Mutating a nanobody against ribosome-binding factor A

A protein surface that mixes hydrocarbon with charge poses a chemical problem: a binder must cover the nonpolar groups without stripping water from charged ones and leaving them unpaired. The site considered here, on ribosome-binding factor A from a Candidatus Acetothermia bacterium, is such a surface.

The target sequence, possibly one domain of the protein: MNPRVKARIEAEIQRELSDIIATELRDPVLKEFLPDIVGVELSANGQRATVYVFAGDEALREAVLSALARDAGFLRTELAHRMDLRRVPTLRFAWEDPLKRWPL

The starting nanobody (VHH): QVQLVESGGGLVQAGGTLKLSCAASGSTSGIASMAWYRQAPGKQRELVASIFDDGSIVYADSVKGRFTISKDNAENTLYLRMNSLKPEDTAVYYCKALVDGRGGYYNYWGQGTQVTVSS

Predicted structure:
């Protein structure tokens, strides 16, 4: 995939998923502990996306990741409705503190 | 539509134990989660523990291993058993319910119960 196209798709996924999680998802864990998407990494073939999230406290990691995992199908479906992609990637969620994202 | 009444707060020496209760009444069938929050003077309100309708539980790191959240679904009563209490646990403790209702989720709060841990 062209690196500029890949970066554009990653940014669109981040924007659209952030809005879907905040406004359309009906999950009490994610309502209570709304995560931020801090990055998206699309696979080279565009078939998988790793979505990096953080909810402000390490104690929330397992509850938030478990909720996102069970909602991944809904999130992918809503993403498909919002984006004009030939194939919408499957979603995998990972935890990343944005203060630790700085390259060292 | 949901009323929450906390009880069980008080004065206790460091190392002591307290059990807080929160009785929920009203339209309780839509409760999706219940939680304990606390606020010390001059600080922001913070999560202590939360229990969700799927049985999952979250604790703040500062209370893990010392506090236990539980819920009696038959009585719609939330509990917090606090062991090994420290002066830094001194705060007003609030019960919260997240309710899945018409138009979305709604938060309901109790009035709070004071917990004071002396050194």
């Amino acid at each position: 995939m062209n690196p500029r196209v890949k970066a554009r798709i990653e940014a669109e996924i981040q924007r659209e998923l952030s809005d879907i999680i905040a406004t359309e998802l009906r999950d009490p864990v994610l309502k209570e502990f709304l995560p931020d998407i801090v990055g998206v990494e699309l696979s080279a073939n565009g078939q998988r996306a790793t979505v990096y999230v953080f909810a402000g406290d390490e104690a929330l990691r397992e509850a938030v990741l478990s909720a996102l995992a069970r909602d991944a199908g809904f999130l992918r479906t809503e993403l498909a409705h919002r984006m004009d992609l030939r194939r919408v990637p499957t979603l995998r969620f990972a935890w990343e503190d944005p203060l630790k994202r700085w390259p060292l | 539509q949901v009323q929450l009444v906390e009880s069980g707060g008080g004065l206790v020496q460091a190392g002591g134990t307290l059990k807080l209760s929160c009785a929920a009444s009203g339209s309780t069938s839509g409760i999706a989660s219940m939680a304990w929050y606390r606020q010390a003077p001059g600080k922001q309100r913070e999560l202590v523990a939360s229990i969700f309708d799927d049985g999952s539980i979250v604790y703040a790191d500062s209370v893990k291993g010392r506090f236990t959240i539980s819920k009696d679904n038959a009585e719609n009563t939330l509990y917090l058993r606090m062991n090994s209490l420290k002066p830094e646990d001194t705060a007003v403790y609030y019960c919260k319910a997240l309710v899945d209702g018409r138009g979305g989720y709604y938060n309901y709060w109790g009035q709070g119960t004071q917990v004071t841990v002396s050194s």

Residues are numbered sequentially along each chain, not by an antibody scheme. The target presents Pro28, Val29, Lys31 and Glu32 on a helix, with Arg26, Asp27 and Phe33 in adjoining loops, and Ala59 and Ala63 on another helical stretch. All structures and outcomes here are computed predictions about the interface, not measurements. Each step mutates the incumbent, the best nanobody so far, and is compared with it.

Step 1. L98V and Y105F alter CDR3, where Leu98 rests against target Pro28 and Lys31, and Tyr105 against those residues, Arg26 and Asp27. The pair is predicted to be severely damaging. No reliable complex emerges, so neither the shorter side chain nor the missing hydroxyl can be singled out.

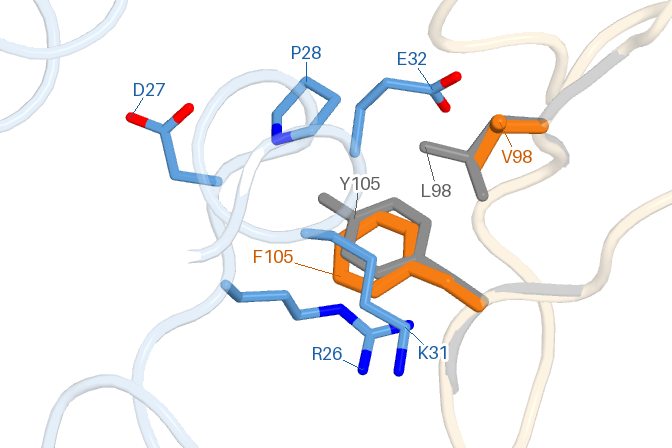
L98V and Y105F are laid onto the incumbent's pose near target Arg26, Pro28 and Lys31, with old side chains gray, new ones orange and target residues blue. Only one of the repeated predictions is pictured each time, with dashes for its possible hydrogen bonds; some don't hold up in repeat predictions, and the text doesn't count them.

Step 2. A35E replaces a CDR1 alanine that grazes target Glu32, while F52Y changes a CDR2 phenylalanine packed against target Pro28, Val29, Glu32 and Phe33. By the model, binding becomes much less likely. The pose is uncertain, but a carboxylate beside Glu32 could be repelled, and a hydroxyl may suit the largely nonpolar patch poorly.

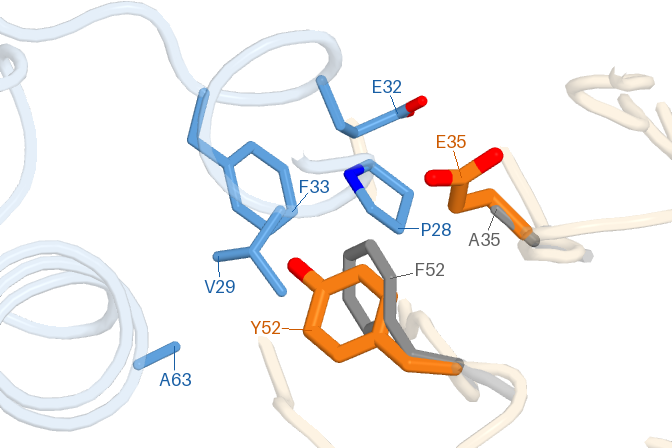
A35E and F52Y are overlaid on the incumbent's pose beside target Pro28, Val29, Glu32 and Phe33.

Step 3. A35N changes the same alanine near target Glu32, and S56L replaces a CDR2 serine with no steady contact. The modelled interaction gets stronger, and this variant becomes the incumbent. Asn35 only brushes Glu32, and Leu56 lightly meets target Val29 and Ala63. An amide near the acid and hydrocarbon near the nonpolar residues are both plausible gains.

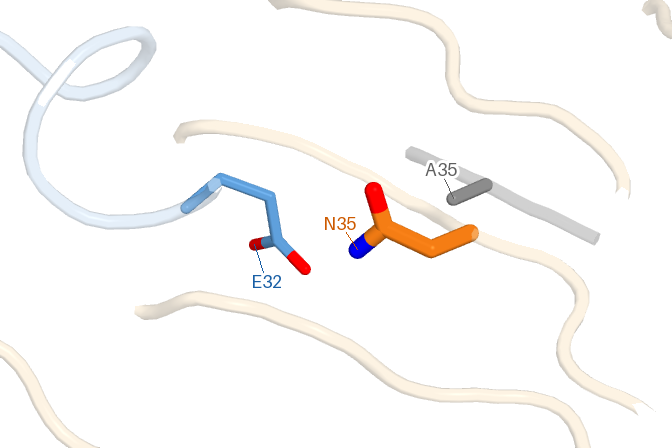
A35N is shown beside target Glu32.

Step 4. N35K comes with Y59L in CDR2. Asn35 lies at the edge of target Glu32, and Tyr59 just reaches target Ala59. The variant is far inferior by the score and has no dependable pose. Lysine complements Glu32 in charge but may be too long here; losing the tyrosine could also be responsible.

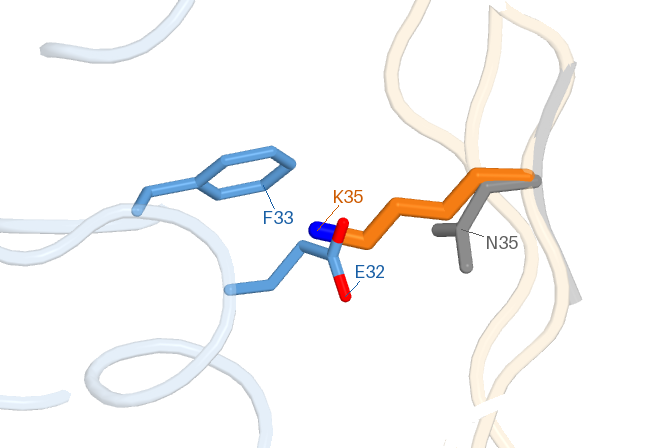
N35K is placed on the incumbent's pose near target Glu32 and Phe33.

Step 5. S33Y and K96R change partners of target Glu32: Ser33 in CDR1 hydrogen-bonds to it, and Lys96 in CDR3 forms a salt bridge. Heavy damage is predicted. The model cannot place this nanobody with confidence. Although arginine keeps the charge, both replacements are larger and may crowd the glutamate.

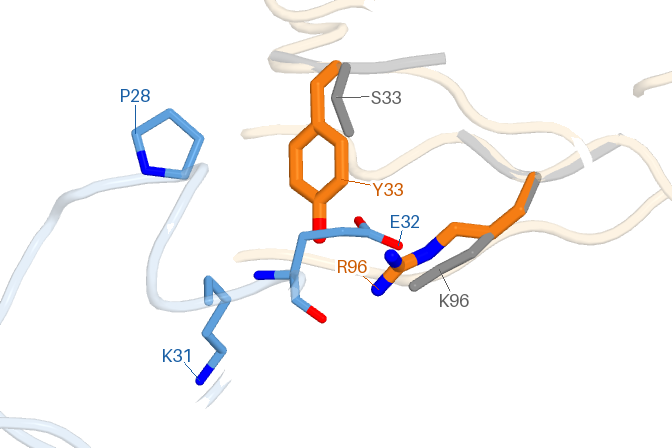
S33Y and K96R are superimposed on the incumbent's pose near target Pro28, Lys31 and Glu32.

Step 6. F52Y is paired with G104N. Phe52 covers the patch around target Val29, while Gly104 in CDR3 skims target Arg26. The modelled interaction gets much weaker, with no trustworthy pose. The mutation shared with step 2 casts suspicion on Tyr52, though replacing a flexible glycine could also disturb the loop.

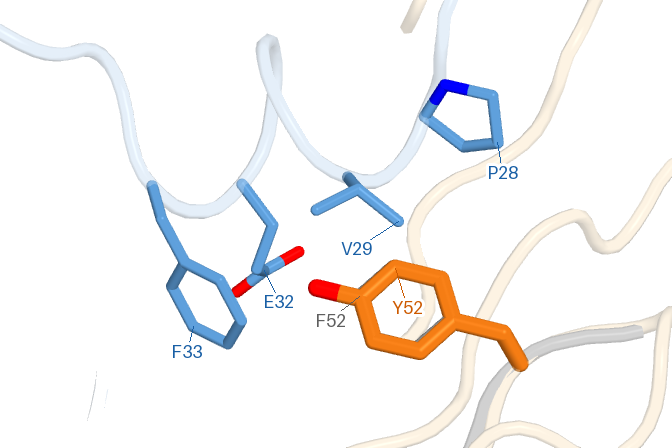
F52Y is set on the incumbent's pose against target Pro28, Val29, Glu32 and Phe33.

Step 7. S33A removes the hydroxyl that bonds to target Glu32. In CDR3, G101Y replaces a glycine grazing target Arg26, and G103P one without steady contact. The combination is predicted to be advantageous and is carried forward. Ala33 and Tyr101 make no lasting contact, but Pro103 forms a backbone hydrogen bond to Arg26. Replacing the glycines may steady the loop, apparently enough to offset the binder's Arg102 approaching the like-charged Arg26.

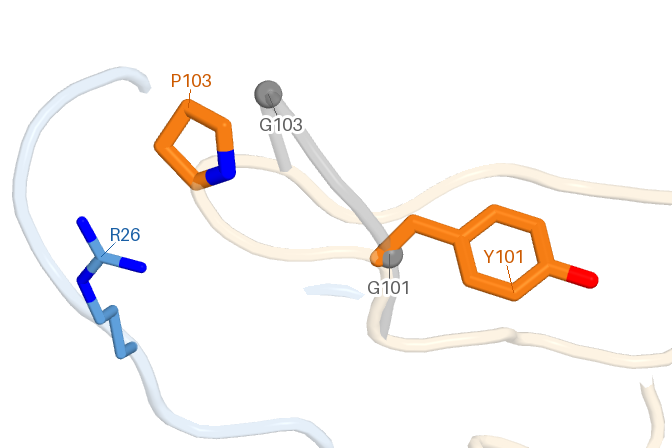
G101Y and G103P are shown with target Arg26.

Step 8. P103Q and Y105R replace the proline bonded to target Arg26 and the tyrosine lying against target Arg26, Pro28 and Lys31. This nanobody is much less likely to bind, by the model. Its placement is uncertain, but Arg105 would put positive charge between basic target residues, and Gln103 may loosen the loop.

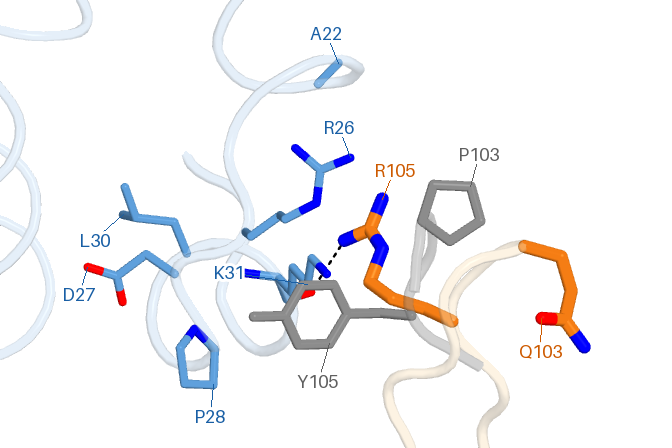
P103Q and Y105R appear near target Arg26, Asp27, Pro28 and Lys31.

Step 9. F52N, L98F and Y105D change Phe52, Leu98 and Tyr105, which all pack against target Pro28. The result is greatly inferior by the score, and no convincing complex forms. Small polar groups replace aromatic rings while position 98 grows, which probably disrupts the fit around the proline.

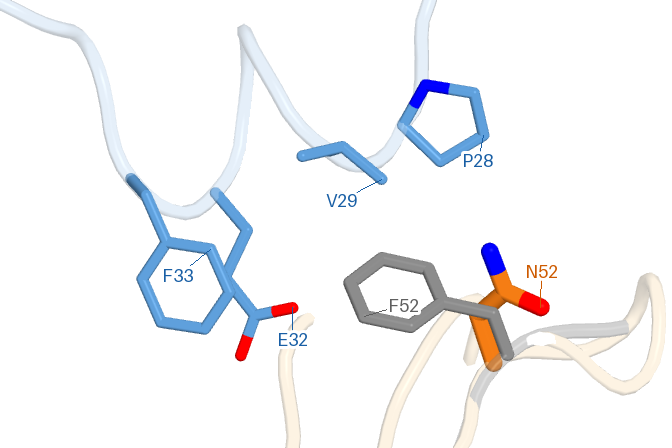
F52N is shown facing target Pro28, Val29, Glu32 and Phe33.

Step 10. S50Y, F52I and Y59I all fall in CDR2. Ser50 grazes target Phe33, Phe52 covers the neighboring patch, and Tyr59 brushes target Ala59. The model predicts severe damage and offers no secure pose. Tyrosine may not fit at position 50, and isoleucine lacks the broad face of a ring.

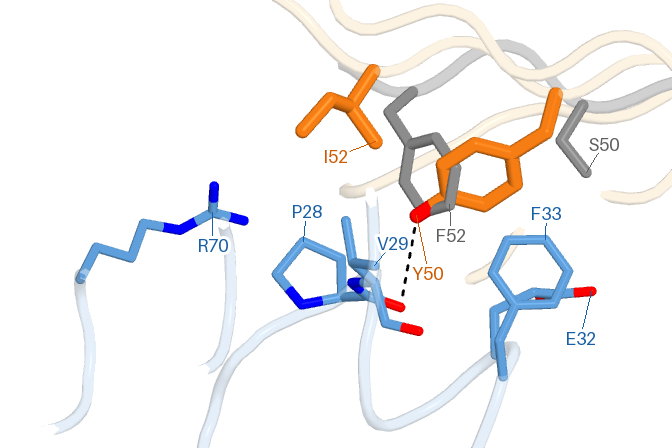
S50Y and F52I are drawn with target Pro28, Val29, Glu32 and Phe33.

Step 11. N35A and P103G restore starting residues. In the present incumbent, Asn35 packs against target Glu32 and hydrogen-bonds to it, while Pro103 bonds to target Arg26. The modelled interaction gets weaker. Ala35 barely reaches Glu32, and the binder's Arg102 leaves Arg26. Gly103 keeps the backbone bond, which therefore does not require proline. The cost may lie in the lost amide or a more mobile loop.

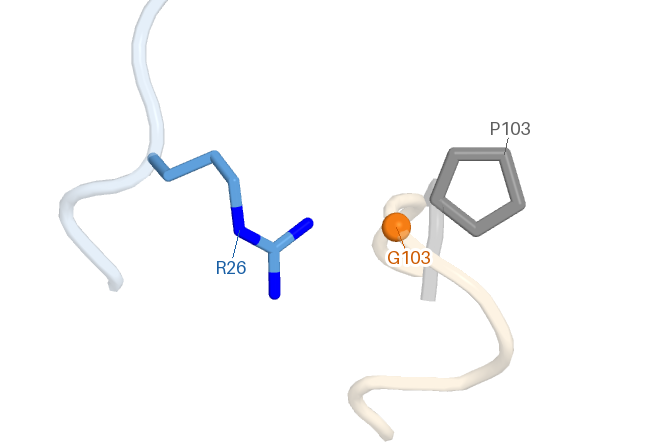
P103G is shown next to target Arg26.

Step 12. D54S in CDR2 and G104R in CDR3 replace residues that now lack steady target contacts. Superior by the score, the variant takes over as incumbent. Ser54 remains out of contact and Arg104 only grazes target Arg26, so the contacts do not explain the gain. A more positive net charge or a changed loop shape might contribute.

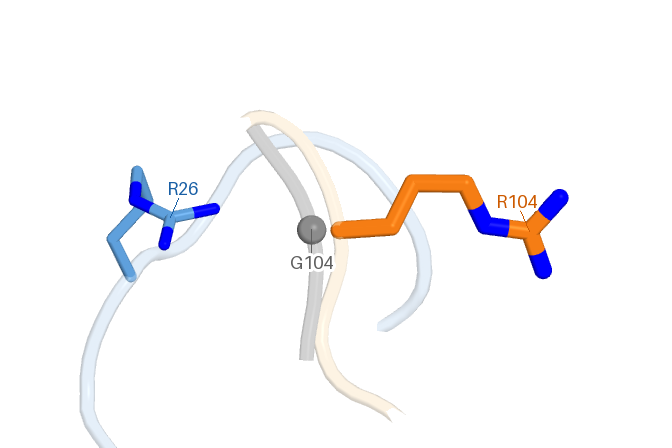
G104R is shown near target Arg26.

Step 13. N35A, L56T and V58Y replace the asparagine bonded to target Glu32, the leucine brushing target Val29 and Ala63, and a CDR2 valine packed against target Phe33. Binding is far less likely, by the model. Ala35 loses the hydrogen bond and Thr56 has no steady contact, although Tyr58 meets both Phe33 and Ala63. The added reach evidently fails to compensate, or the ring itself fits badly.

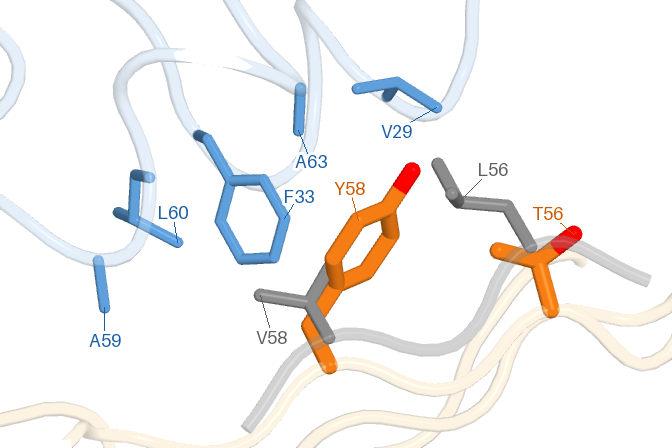
L56T and V58Y appear with target Val29, Phe33 and Ala63.

Step 14. F52I accompanies D100L and P103K. Phe52 spans the patch from target Pro28 to Phe33, while Asp100 forms a salt bridge and Pro103 a backbone bond with target Arg26. The modelled interaction weakens sharply. Ile52 retains only Pro28 and Val29, and Leu100 and Lys103 lose Arg26. The binder's Val58 and Asp61 also leave target Phe33 and Ala59. A new hydrogen bond from Tyr105 to the Arg26 backbone seems poor compensation for such widespread losses.

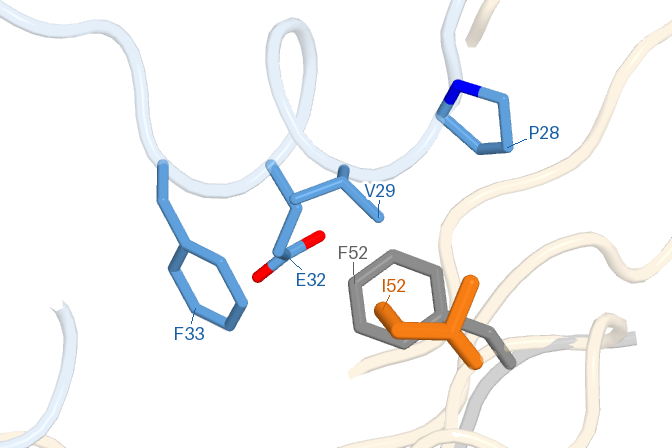
F52I is drawn against target Pro28, Val29, Glu32 and Phe33.

Step 15. N35A removes the amide bonded to target Glu32, and Y105F the hydroxyl from the ring against target Arg26, Pro28 and Lys31. The pair is predicted to be tolerated, with about the same score, and the incumbent stays. Phe105 preserves the packing, while Ala35 only grazes Glu32. Unless opposing effects cancel, neither polar group is essential. This shifts suspicion toward L98V in step 1 and P103G in step 11, although the backgrounds differ.

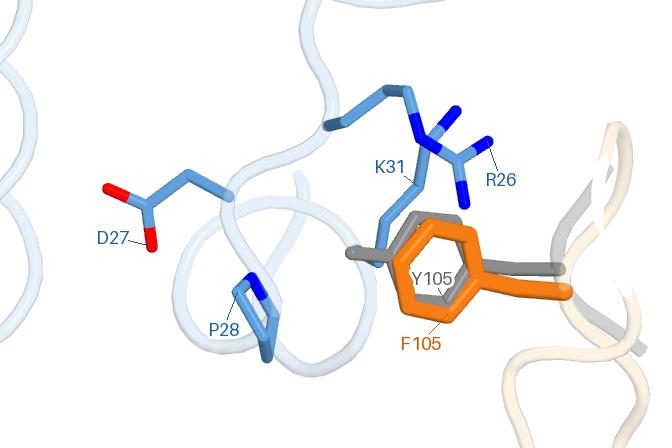
Y105F is shown among target Arg26, Asp27, Pro28 and Lys31.

Step 16. L56Y and L98I replace the leucine near target Val29 and Ala63 and the leucine against target Pro28 and Lys31. By the score, the variant is far inferior. Tyr56 packs against Ala63 and hydrogen-bonds to its backbone, but Ile98 trades Pro28 for Glu32, and the binder's Asp61 loses target Ala59. Branching near the backbone, shared by isoleucine and valine, may suit position 98 poorly.

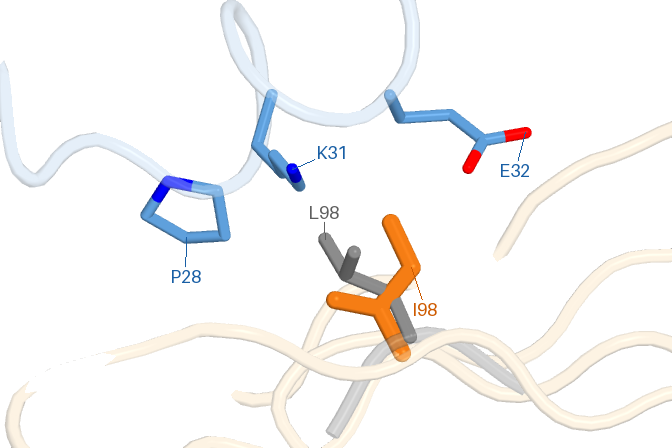
L98I appears beside target Pro28, Lys31 and Glu32.

Step 17. L56S and Y105L change the leucine skimming target Val29 and Ala63 and the tyrosine against target Arg26, Pro28 and Lys31. The predicted damage is large. Ser56 makes no steady contact, and Leu105 keeps Arg26 and Lys31 but misses Pro28. Reduced nonpolar coverage at either position could account for the loss.

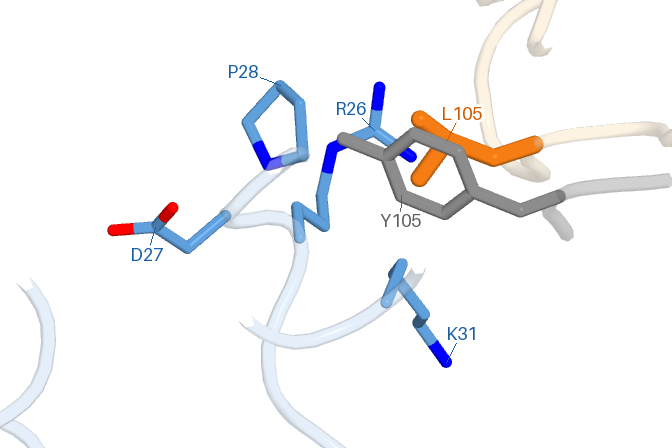
Y105L is drawn with target Arg26, Asp27, Pro28 and Lys31.

Step 18. F52Y and L56F enlarge CDR2 residues that both meet target Val29, Phe52 firmly and Leu56 lightly. The model makes binding much less likely and finds no reliable pose. Tyr52 has now fared this way alongside different mutations, suggesting that its hydroxyl is poorly accommodated, though it is never tested alone.

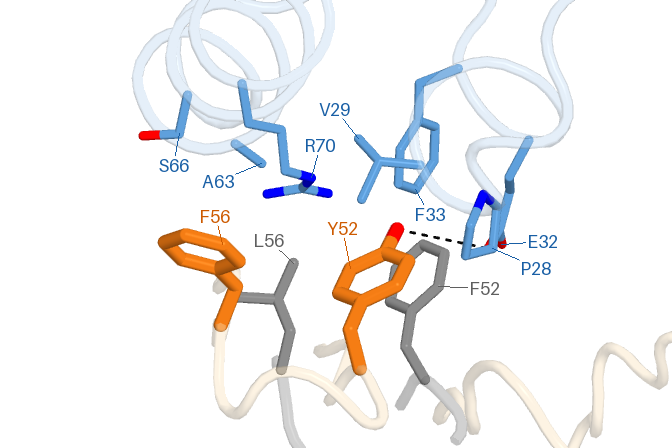
F52Y and L56F are laid onto the incumbent's pose near target Pro28, Val29, Phe33 and Ala63.

The best design is that of step 12, carrying S33A, A35N, D54S, S56L, G101Y, G103P and G104R. It is far superior to the start by the score, and its interface is predicted with confidence.

The final sequence: QVQLVESGGGLVQAGGTLKLSCAASGSTSGIAAMNWYRQAPGKQRELVASIFDSGLIVYADSVKGRFTISKDNAENTLYLRMNSLKPEDTAVYYCKALVDYRPRYYNYWGQGTQVTVSS

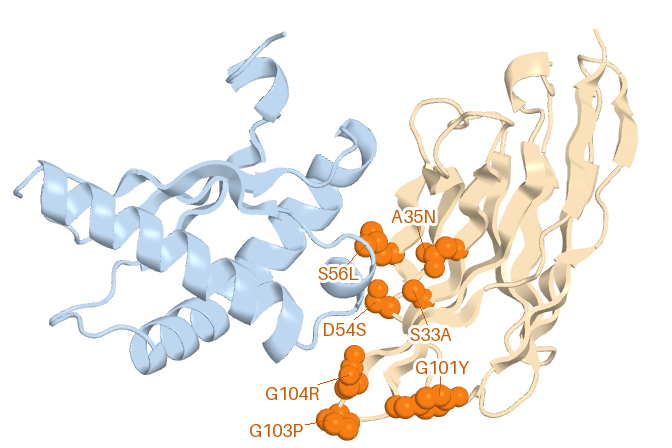
The final complex shows the target in pale blue and the binder in pale orange, with side chains that differ from the start as orange spheres.

For this target, the predictions favor close nonpolar packing around Pro28, Val29 and Phe33. On the binder, that means phenylalanine at 52, leucine at 98 and an aromatic ring at 105, supported by Ala32, Leu47 and Val58, with leucine at the periphery at 56. Target Glu32 is met by the charge of Lys96 and hydrogen bonds from Tyr37 and Asn35, the last apparently dispensable. Target Arg26 is met by acidic Asp100 and the backbone at 103, where proline is favored, while Arg102 packs alongside it.

Because mutations always come in combination, the cautions are inferences. The predictions argue against replacing Phe52, even with tyrosine, against valine or isoleucine at 98, and against charged or nonaromatic residues at 105. They also disfavor long or acidic side chains crowding target Glu32, and giving up the partners of target Arg26.